# Reading a minibinder's interface with phosphoglycolate phosphatase

We begin with a 63-residue helical minibinder, modelled with its first two helices against phosphoglycolate phosphatase from Hyphomicrobiaceae.

Target: MVRAVVFDLDGTLIDSALDIHAAANRVLREQGLTELDLPTLKSFVGEGVRVLMQRCLDHAHASTSPEDIQQAVAHFLEIYAEDPAKHTVIYPGVQDLLAKLQSRGDRLGICTNKPEAITRTVLKDLGLTSTFRVVVGGDTLPTRKPDPSGLLATIAQLGSKPDETIYVGDSEVDAATAQAAGVKFVLFTKGYRKSPVASIPHWRAHDTFAEIESALITNDATANG

Starting design: MTKEKYFELGAYLVKQFKEGLLTGENVLELMEKNIEYNSEVKGEDVSDGKEIYEEVKKFLENQ

Modelled complex:
């Protein structure tokens, strides 16, 4: 069996909040609705575009009928997909970690609630197209996190098993996914979580990718438990 | 989870099997885990999921 390392994307590998914020606010502005500040938008990210737009409409005191949500989702995706990585950056230390994991023979995958096509565009724009052997987006399966199916499918396609996999994410949704999948969870604390670190189940929690590197490479997962 | 969504999950997994990305054992294990999650965590009736599972199992046995 091969060790797998699977990552969430938004708030974990990349800081995409500025681009998501700009697209969401353009939807709200074009509907004559109150725009969001960045911290509020960040708190809505992680459960997929439908939940994001429902929360945006709710916050603006707009109608949240299924049709209104669907229209907002379509509008958001149209805007966001035009240039989804325009202001998006890779968090410090991520590229070094990914290179070191690959050089060790680890197999890398992405499990995100972001739509798969947009995910692949972002990876291409950031020069990460060949880094991830498997990409599972929010629409790749009929399920989304915290349902473990996407993470489990990612692991199996990487040729690994849950007990030989580490999942790296930034939020409550990721923690619940890892727990349901039986996978060790590393919490990156500087992403988009809403709750204190202590209230989010994890194997390890770190605020830098240098520390995550130490946990994954220097302190072998089997040696640390 | 609707019967339609169980079918969509099975179809996705079978596609990965045909592309050489999953074994037949992987496909069945993943469907079992999804059914288990829907039953034990979400408390849902999973008879539709079990029906689709058996159809996929039969398909894989004929490969």
């Amino acid at each position: 069996m091969v060790r797998a390392v699977v990552f969430d994307l938004d708030g974990t590998l990349i800081d995409s909040a500025l681009d998501i914020h700009a697209a969401a606010n353009r939807v709200l502005r074009e509907q004559g609705l109150t725009e969001l500040d960045l911290p509020t938008l960040k708190s809505f990210v992680g459960e997929g575009v439908r939940v994001l737009m429902q929360r945006c409409l709710d916050h603006a005191h707009a109608s949240t009928s299924p049709e209104d949500i669907q229209q907002a989702v379509a509008h958001f995706l149209e805007i966001y997909a035009e240039d989804p990585a325009k202001h998006t950056v890779i968090y410090p230390g991520v590229q070094d970690l990914l290179a070191k994991l690959q050089s060790r023979g680890d197999r890398l995958g992405i499990c995100t609630n972001k739509p798969e096509a947009i995910t692949r565009t972002v990876l291409k724009d950031l020069g990460l197209t060949s880094t991830f052997r498997v990409v599972v987006g929010g629409d790749t399966l009929p399920t989304r996190k915290p349902d473990p199916s996407g993470l489990l499918a990612t692991i199996a396609q990487l040729g690994s098993k849950p007990d030989e996999t580490i999942y790296v994410g930034d939020s409550e949704v990721d923690a619940a996914t890892a727990q349901a999948a039986g996978v060790k969870f590393v919490l990156f604390t500087k992403g988009y979580r809403k709750s204190p670190v202590a209230s989010i189940p994890h194997w390890r929690a770190h605020d830098t990718f240098a520390e995550i590197e130490s946990a994954l490479i220097t302190n072998d997962a089997t040696a640390n438990g | 989870m609707t019967k339609e969504k169980y079918f969509e999950l099975g179809a996705y997994l079978v596609k990965q099997f045909k592309e050489g990305l999953l074994t037949g054992e992987n496909v069945l294990e993943l469907m079992e885990k999804n059914i288990e999650y829907n039953s034990e965590v979400k408390g849902e009736d999973v008879s539709d999921g079990k029906e689709i599972y058996e159809e996929v199992k039969k398909f894989l046995e004929n490969q």

Binder helix 1 lies along the target loop T140–P142. Helix 2 covers target D147–S149, L152 and A153, while the connecting loop meets target A156 and Q157.

Every structure, gain, loss and neutral effect here is a computational estimate, not a measurement. Each round is compared with the parent, the best design so far. Residues belong to the binder unless marked as the target's.

## Helix 2 and the connecting loop

Round 1. Y37 rests against target D147, P148 and A180. Is the Y37R variant a stronger binder than the parent, or a weaker one?

Prediction: Much weaker, with no reliable placement on the target. A flexible, charged side chain probably covers proline and alanine poorly.

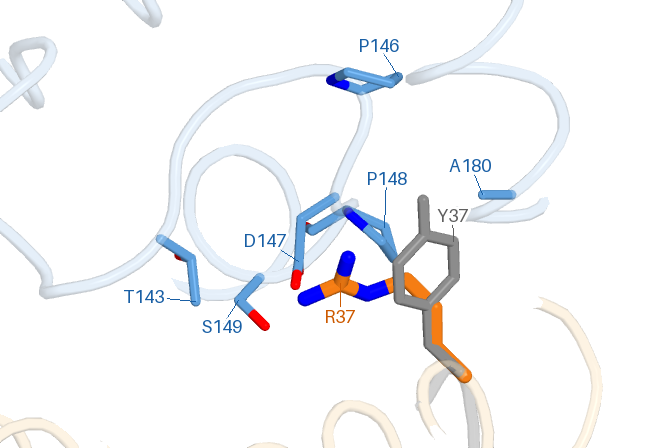
Y37R overlaid on the parent's pose, with the old side chain gray, the new one orange, and target T143, P146, D147, P148, S149 and A180 blue. Only one of the repeated predictions is pictured each time, with dashes for its possible hydrogen bonds; only those that persist from model to model count as bonds in the text.

Round 2. N26 only grazes target A156. Does N26W reduce binding?

Prediction: Yes, sharply. The binder's position becomes uncertain, perhaps because this edge cannot accommodate a bulky indole ring.

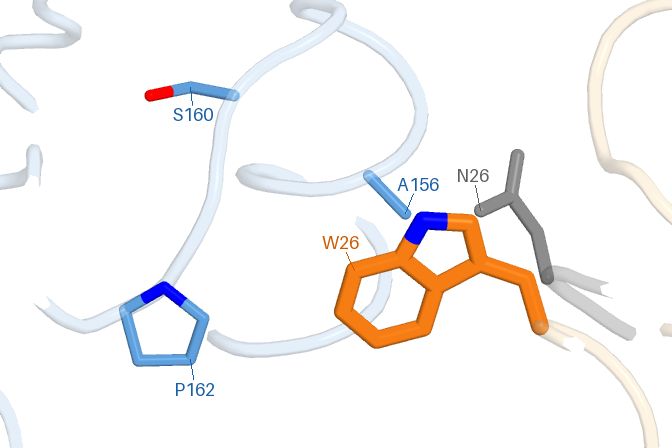
N26W beside target A156, S160 and P162.

Round 3. L22, in the connecting loop, leans on target A156 and Q157. Is L22P harmful or helpful to the complex?

Prediction: Very harmful. No convincing complex forms. Proline may both remove leucine's reach and distort the loop.

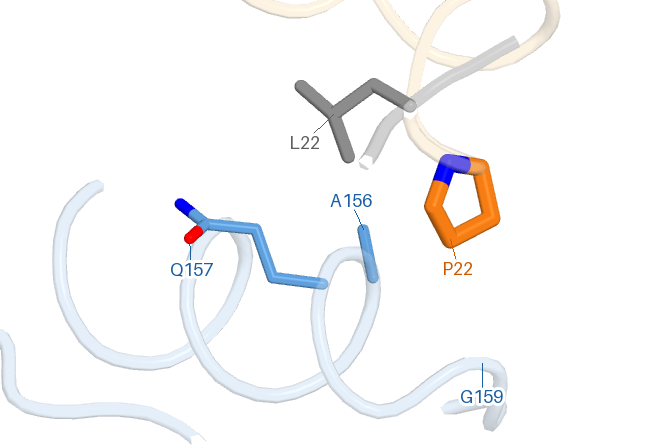
L22P beside target A156, Q157 and G159.

## The face shared by helices 1 and 2

Round 4. Y12 touches target T140 and L141 and hydrogen-bonds to target Q157, while L30 covers target L152 and A153. Is Y12L+L30F favourable or unfavourable for binding?

Prediction: Unfavourable, and the docking is uncertain. Losing the ring at 12, crowding position 30, or both could be responsible.

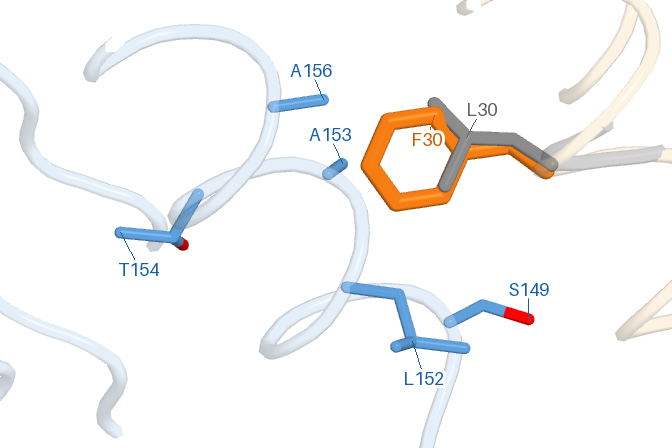
L30F overlaid on the parent's pose, near target S149, L152, A153, T154 and A156.

Round 5. L9 sits against target L141 and P142, and L30 against target L152 and A153. Could L9S+L30M boost affinity?

Prediction: No, it likely cuts binding severely, leaving no clear binding mode. Serine may give up hydrophobic packing, though methionine's share cannot be separated.

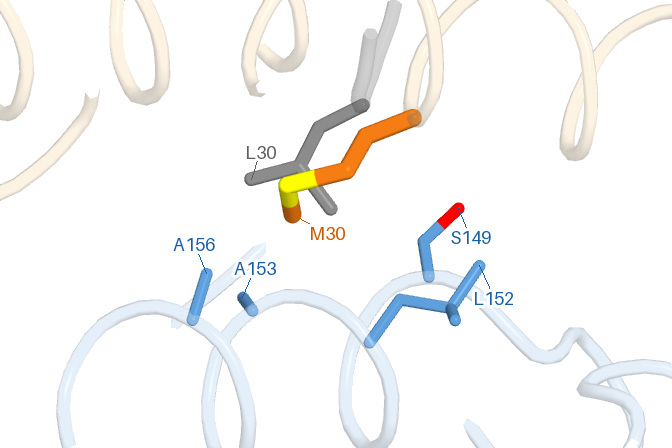
L30M beside target S149, L152, A153 and A156.

Round 6. N34 hydrogen-bonds to target S149, one turn from where L30 meets target L152 and A153. Does L30K+N34T make a stronger binder or a weaker one?

Prediction: A far weaker one, without a dependable pose. Burying lysine's charge is a plausible cost, and threonine may also disturb the hydrogen bond.

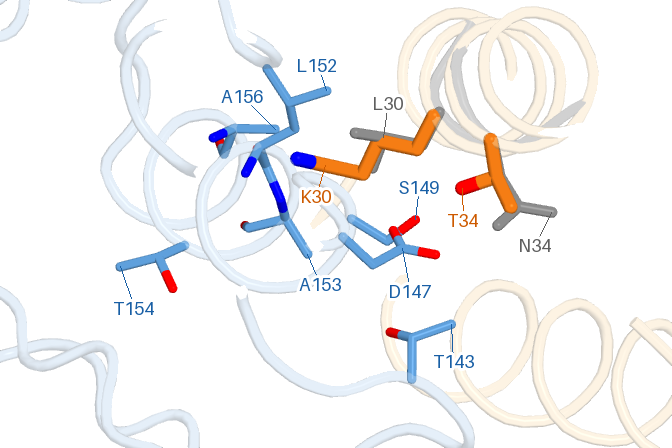
L30K+N34T overlaid on the parent's pose, with target residues including D147, S149, L152 and A153.

Round 7. We return to Y37, over target D147, P148 and A180. Does Y37A reduce binding?

Prediction: Yes, greatly. The binder finds no definite seat, suggesting that a methyl group offers this patch too little nonpolar surface.

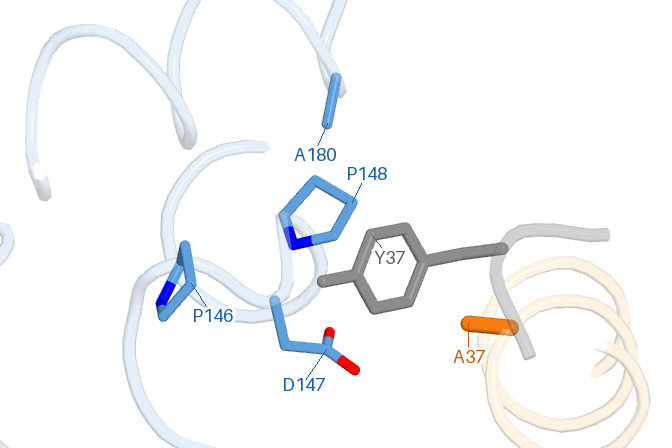
Y37A beside target P146, D147, P148 and A180.

Round 8. L30 contacts target L152 and A153. Is L30I harmful or helpful?

Prediction: Very helpful, and this variant becomes the parent. I30 keeps both contacts and adds target S149, while Y37 gains target P146. K5 loses its contact with target P142, and N34 its hydrogen bond to target S149. Since the two side chains are isomers, shape is the likely reason: branching nearer the backbone seems to fit the target helix better.

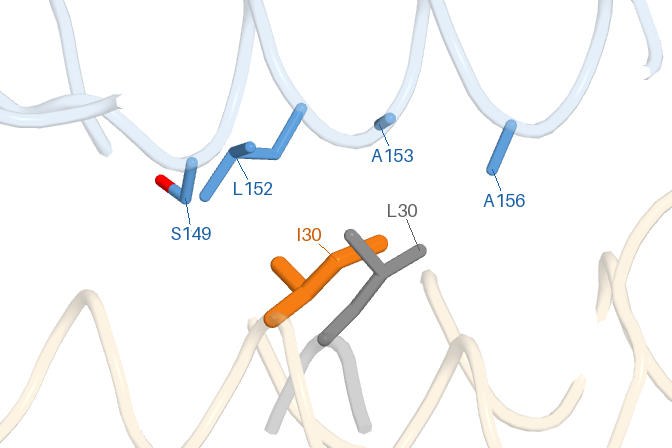
L30I beside target S149, L152, A153 and A156.

Round 9. M1 touches target T143, and I30 covers target S149, L152 and A153. Is M1S+I30N favourable or unfavourable?

Prediction: Strongly unfavourable, with no trustworthy docking. A polar amide probably suits the largely nonpolar site at 30 badly, although losing M1 may contribute.

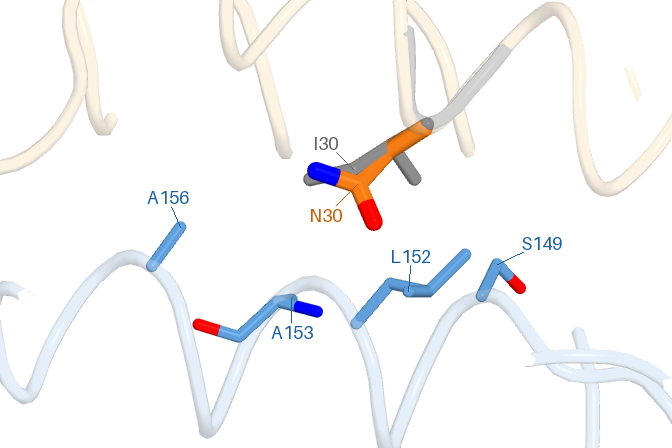
I30N overlaid on the parent's pose, near target S149, L152, A153 and A156.

Round 10. Y12 lies against target T140 and L141 and hydrogen-bonds to target Q157; E40 has no lasting target contact. Could Y12W+E40K boost affinity?

Prediction: Yes, it likely does, and both substitutions carry forward. W12 trades the old hydrogen bond for one to the backbone of target T140, and presses against target T140, L141 and A153. L21 now reaches target Q157. K40 makes no steady contact, so the larger ring is the likelier cause, though this pair cannot establish that.

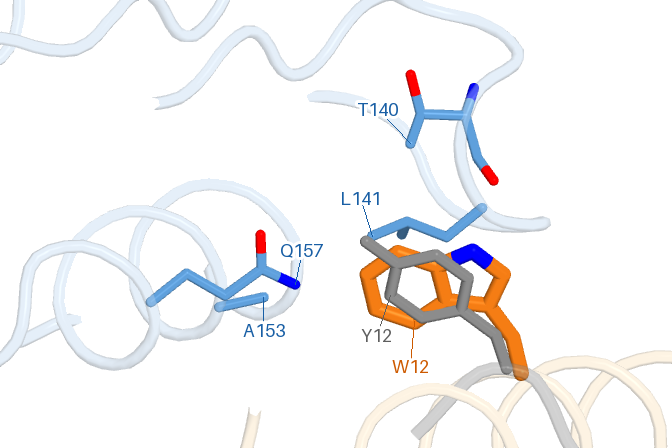
Y12W beside target T140, L141, A153 and Q157.

## Helix 3, behind the contact face

Round 11. N62, near the binder's C-terminus, has no regular partner on the target. Is the N62S variant stronger or weaker than the parent?

Prediction: Neither; it binds about equally, and the parent stays. Serine also lacks a partner, which probably explains the indifference.

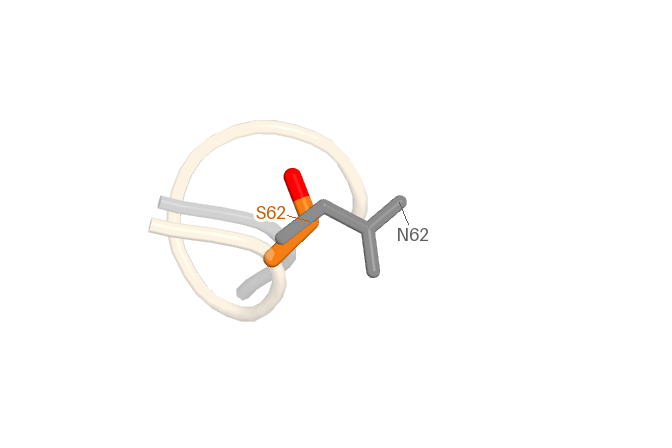
N62S, with no target residue close enough to draw.

Round 12. F59 likewise makes no sustained target contact. Does F59Y reduce binding?

Prediction: No, binding holds, though the substitution is not kept. The added hydroxyl appears to find nothing on the target.

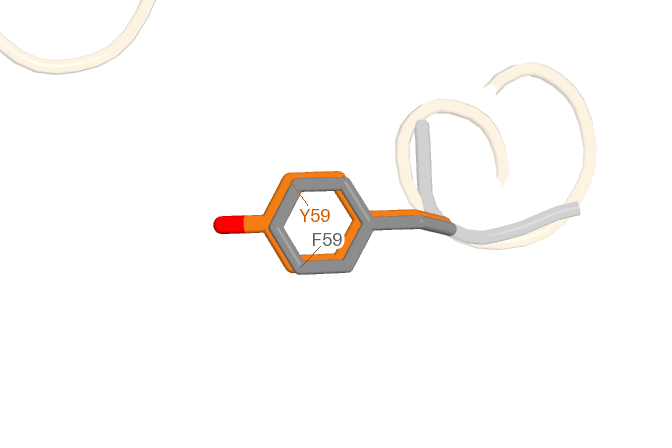
F59Y, with no target residue within drawing range.

## Helix 1 at the target loop

Round 13. W12 hydrogen-bonds to the target T140 backbone and covers target T140, L141 and A153. Is W12Y harmful or helpful?

Prediction: Harmful, so W12 stays. Tyrosine regains its bond to target Q157 but lacks the backbone bond and the contact with target A153, and L21 loses target Q157. Because K40 remains, this round isolates position 12. Tryptophan's broader ring and its NH donor probably supply the advantage.

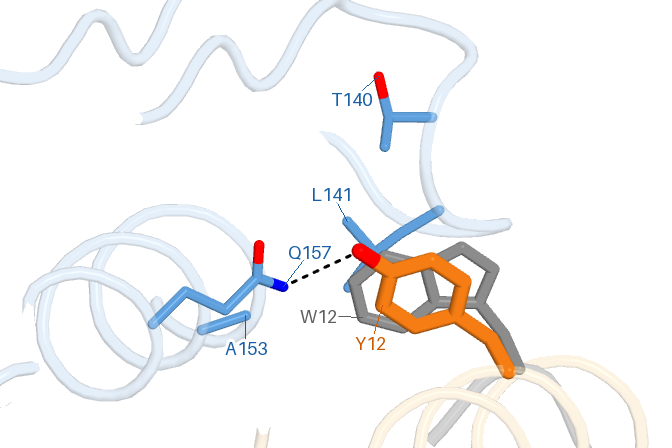
W12Y beside target T140, L141, A153 and Q157.

## Along helix 2

Round 14. In this parent, N26 rests on target A156. Is N26D favourable or unfavourable?

Prediction: Neither; it looks neutral and is not adopted. Aspartate keeps the contact. Set beside N26W, this suggests that size matters more here than charge.

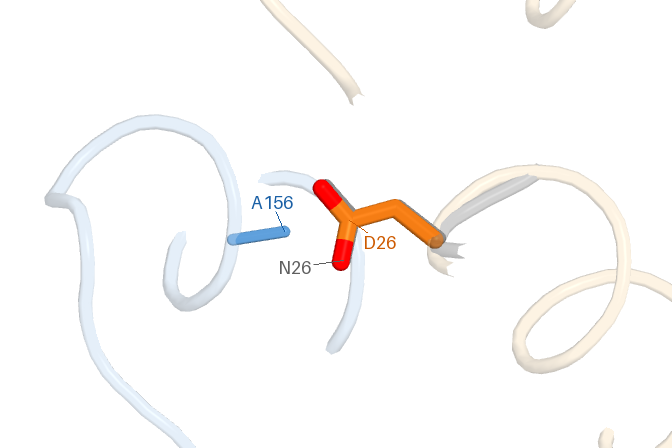
N26D beside target A156.

Round 15. Y37 now spans target P146, D147, P148 and A180. Could Y37V boost affinity?

Prediction: No, binding likely stays level, and Y37 remains. Valine touches only target P148, which K33 now also reaches. Nonpolar cover of that proline may be enough, although alanine and arginine were tried in a different parent.

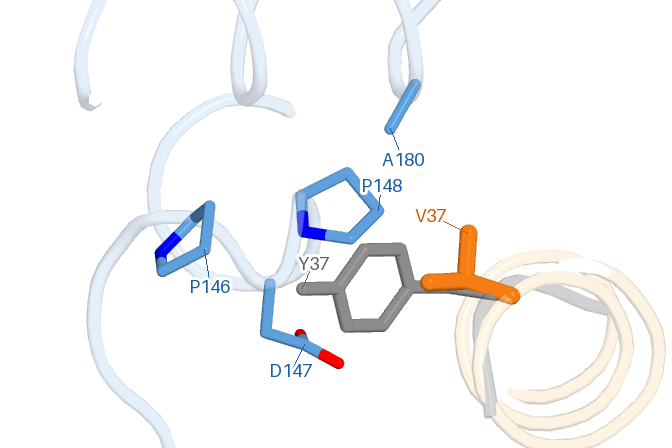
Y37V beside target P146, D147, P148 and A180.

Round 16. N34 now hydrogen-bonds to target D147. Which better describes the N34R variant, stronger or weaker?

Prediction: Much weaker, with no well-defined complex. Arginine could in principle pair with aspartate, but it is probably too long for this space.

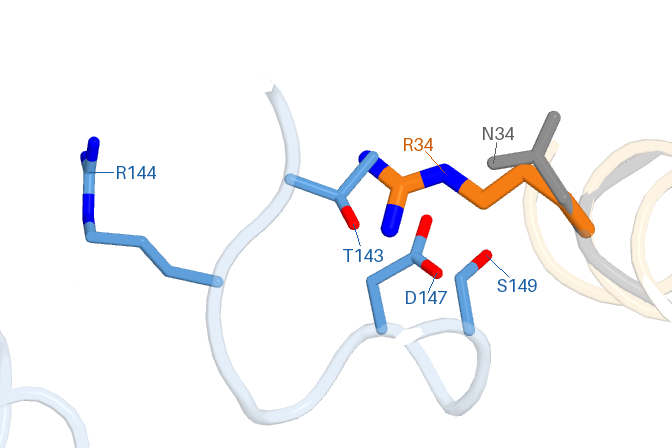
N34R overlaid on the parent's pose, near target T143, R144, D147 and S149.

Round 17. E29 has no persistent target contact. Does E29Y reduce binding?

Prediction: No, it increases it, and this variant becomes the parent. Y29 settles against target L152, plausibly extending the hydrophobic patch beside I30.

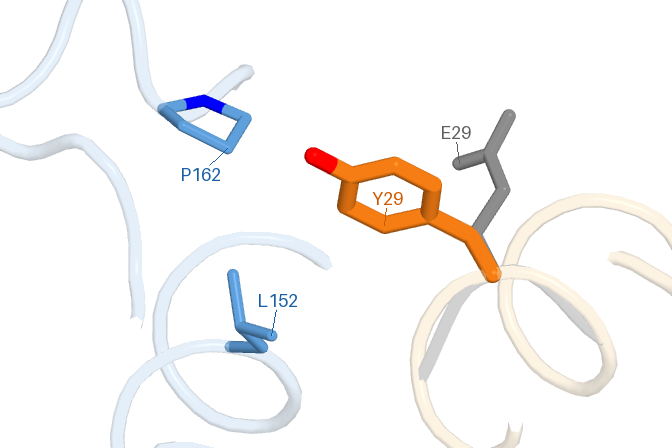
E29Y beside target L152 and P162.

Round 18. N34 hydrogen-bonds to target D147, while K58 in helix 3 has no steady target partner. Is N34S+K58E harmful or helpful?

Prediction: Neither; it is roughly neutral, and the parent stays. S34 keeps the bond, and E58 remains unengaged. N38 gains a hydrogen bond to target D147 and L9 reaches target S149, while L22 loses target Q157. A small polar residue seems sufficient at 34.

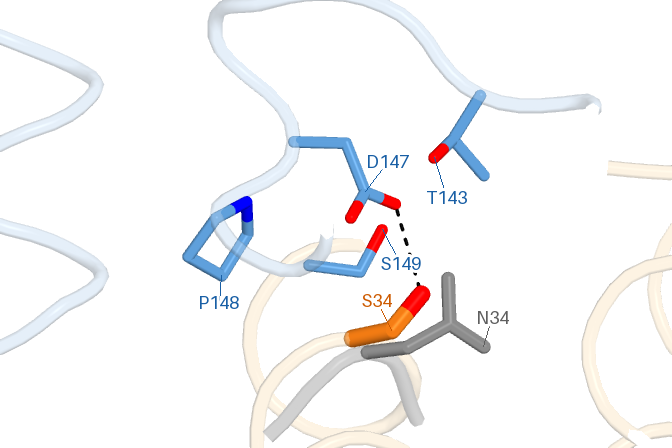
N34S beside target T143, D147, P148 and S149.

## The whole interface

The best design carries Y12W+E29Y+L30I+E40K and is predicted to bind far better than the start.

Final design: MTKEKYFELGAWLVKQFKEGLLTGENVLYIMEKNIEYNSKVKGEDVSDGKEIYEEVKKFLENQ

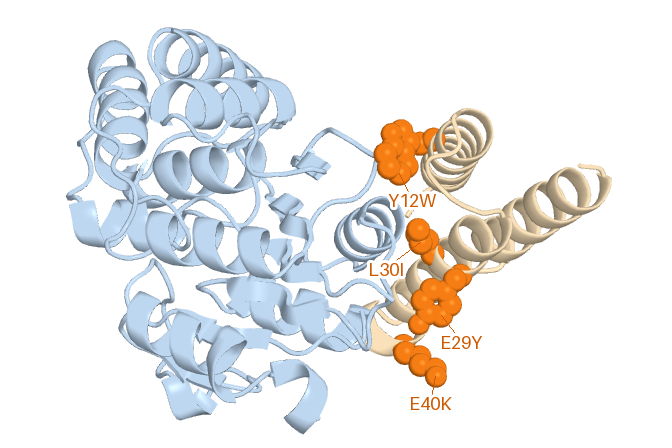
The final complex, with the target pale blue, the binder pale orange and side chains that differ from the start as orange spheres.

What does this target want from a binder? The predictions favour well-shaped hydrophobic cover of its helix: isoleucine at 30 against target S149, L152 and A153, with tyrosine at 29 alongside on target L152. At 12 they favour tryptophan, which bridges that helix and the target T140 backbone. Position 37 accepts tyrosine or valine over target P148, position 34 suits a small hydrogen-bonding partner for target D147, and position 26 takes asparagine or aspartate. The leucines at 22 and, less certainly, 9 are worth keeping, whereas K40 has no demonstrated benefit of its own.

The predictions disfavour proline at 22, tryptophan at 26, arginine at 34, and arginine or alanine at 37. Charged, polar or larger side chains at 30 also look risky, though each was tried only alongside another substitution.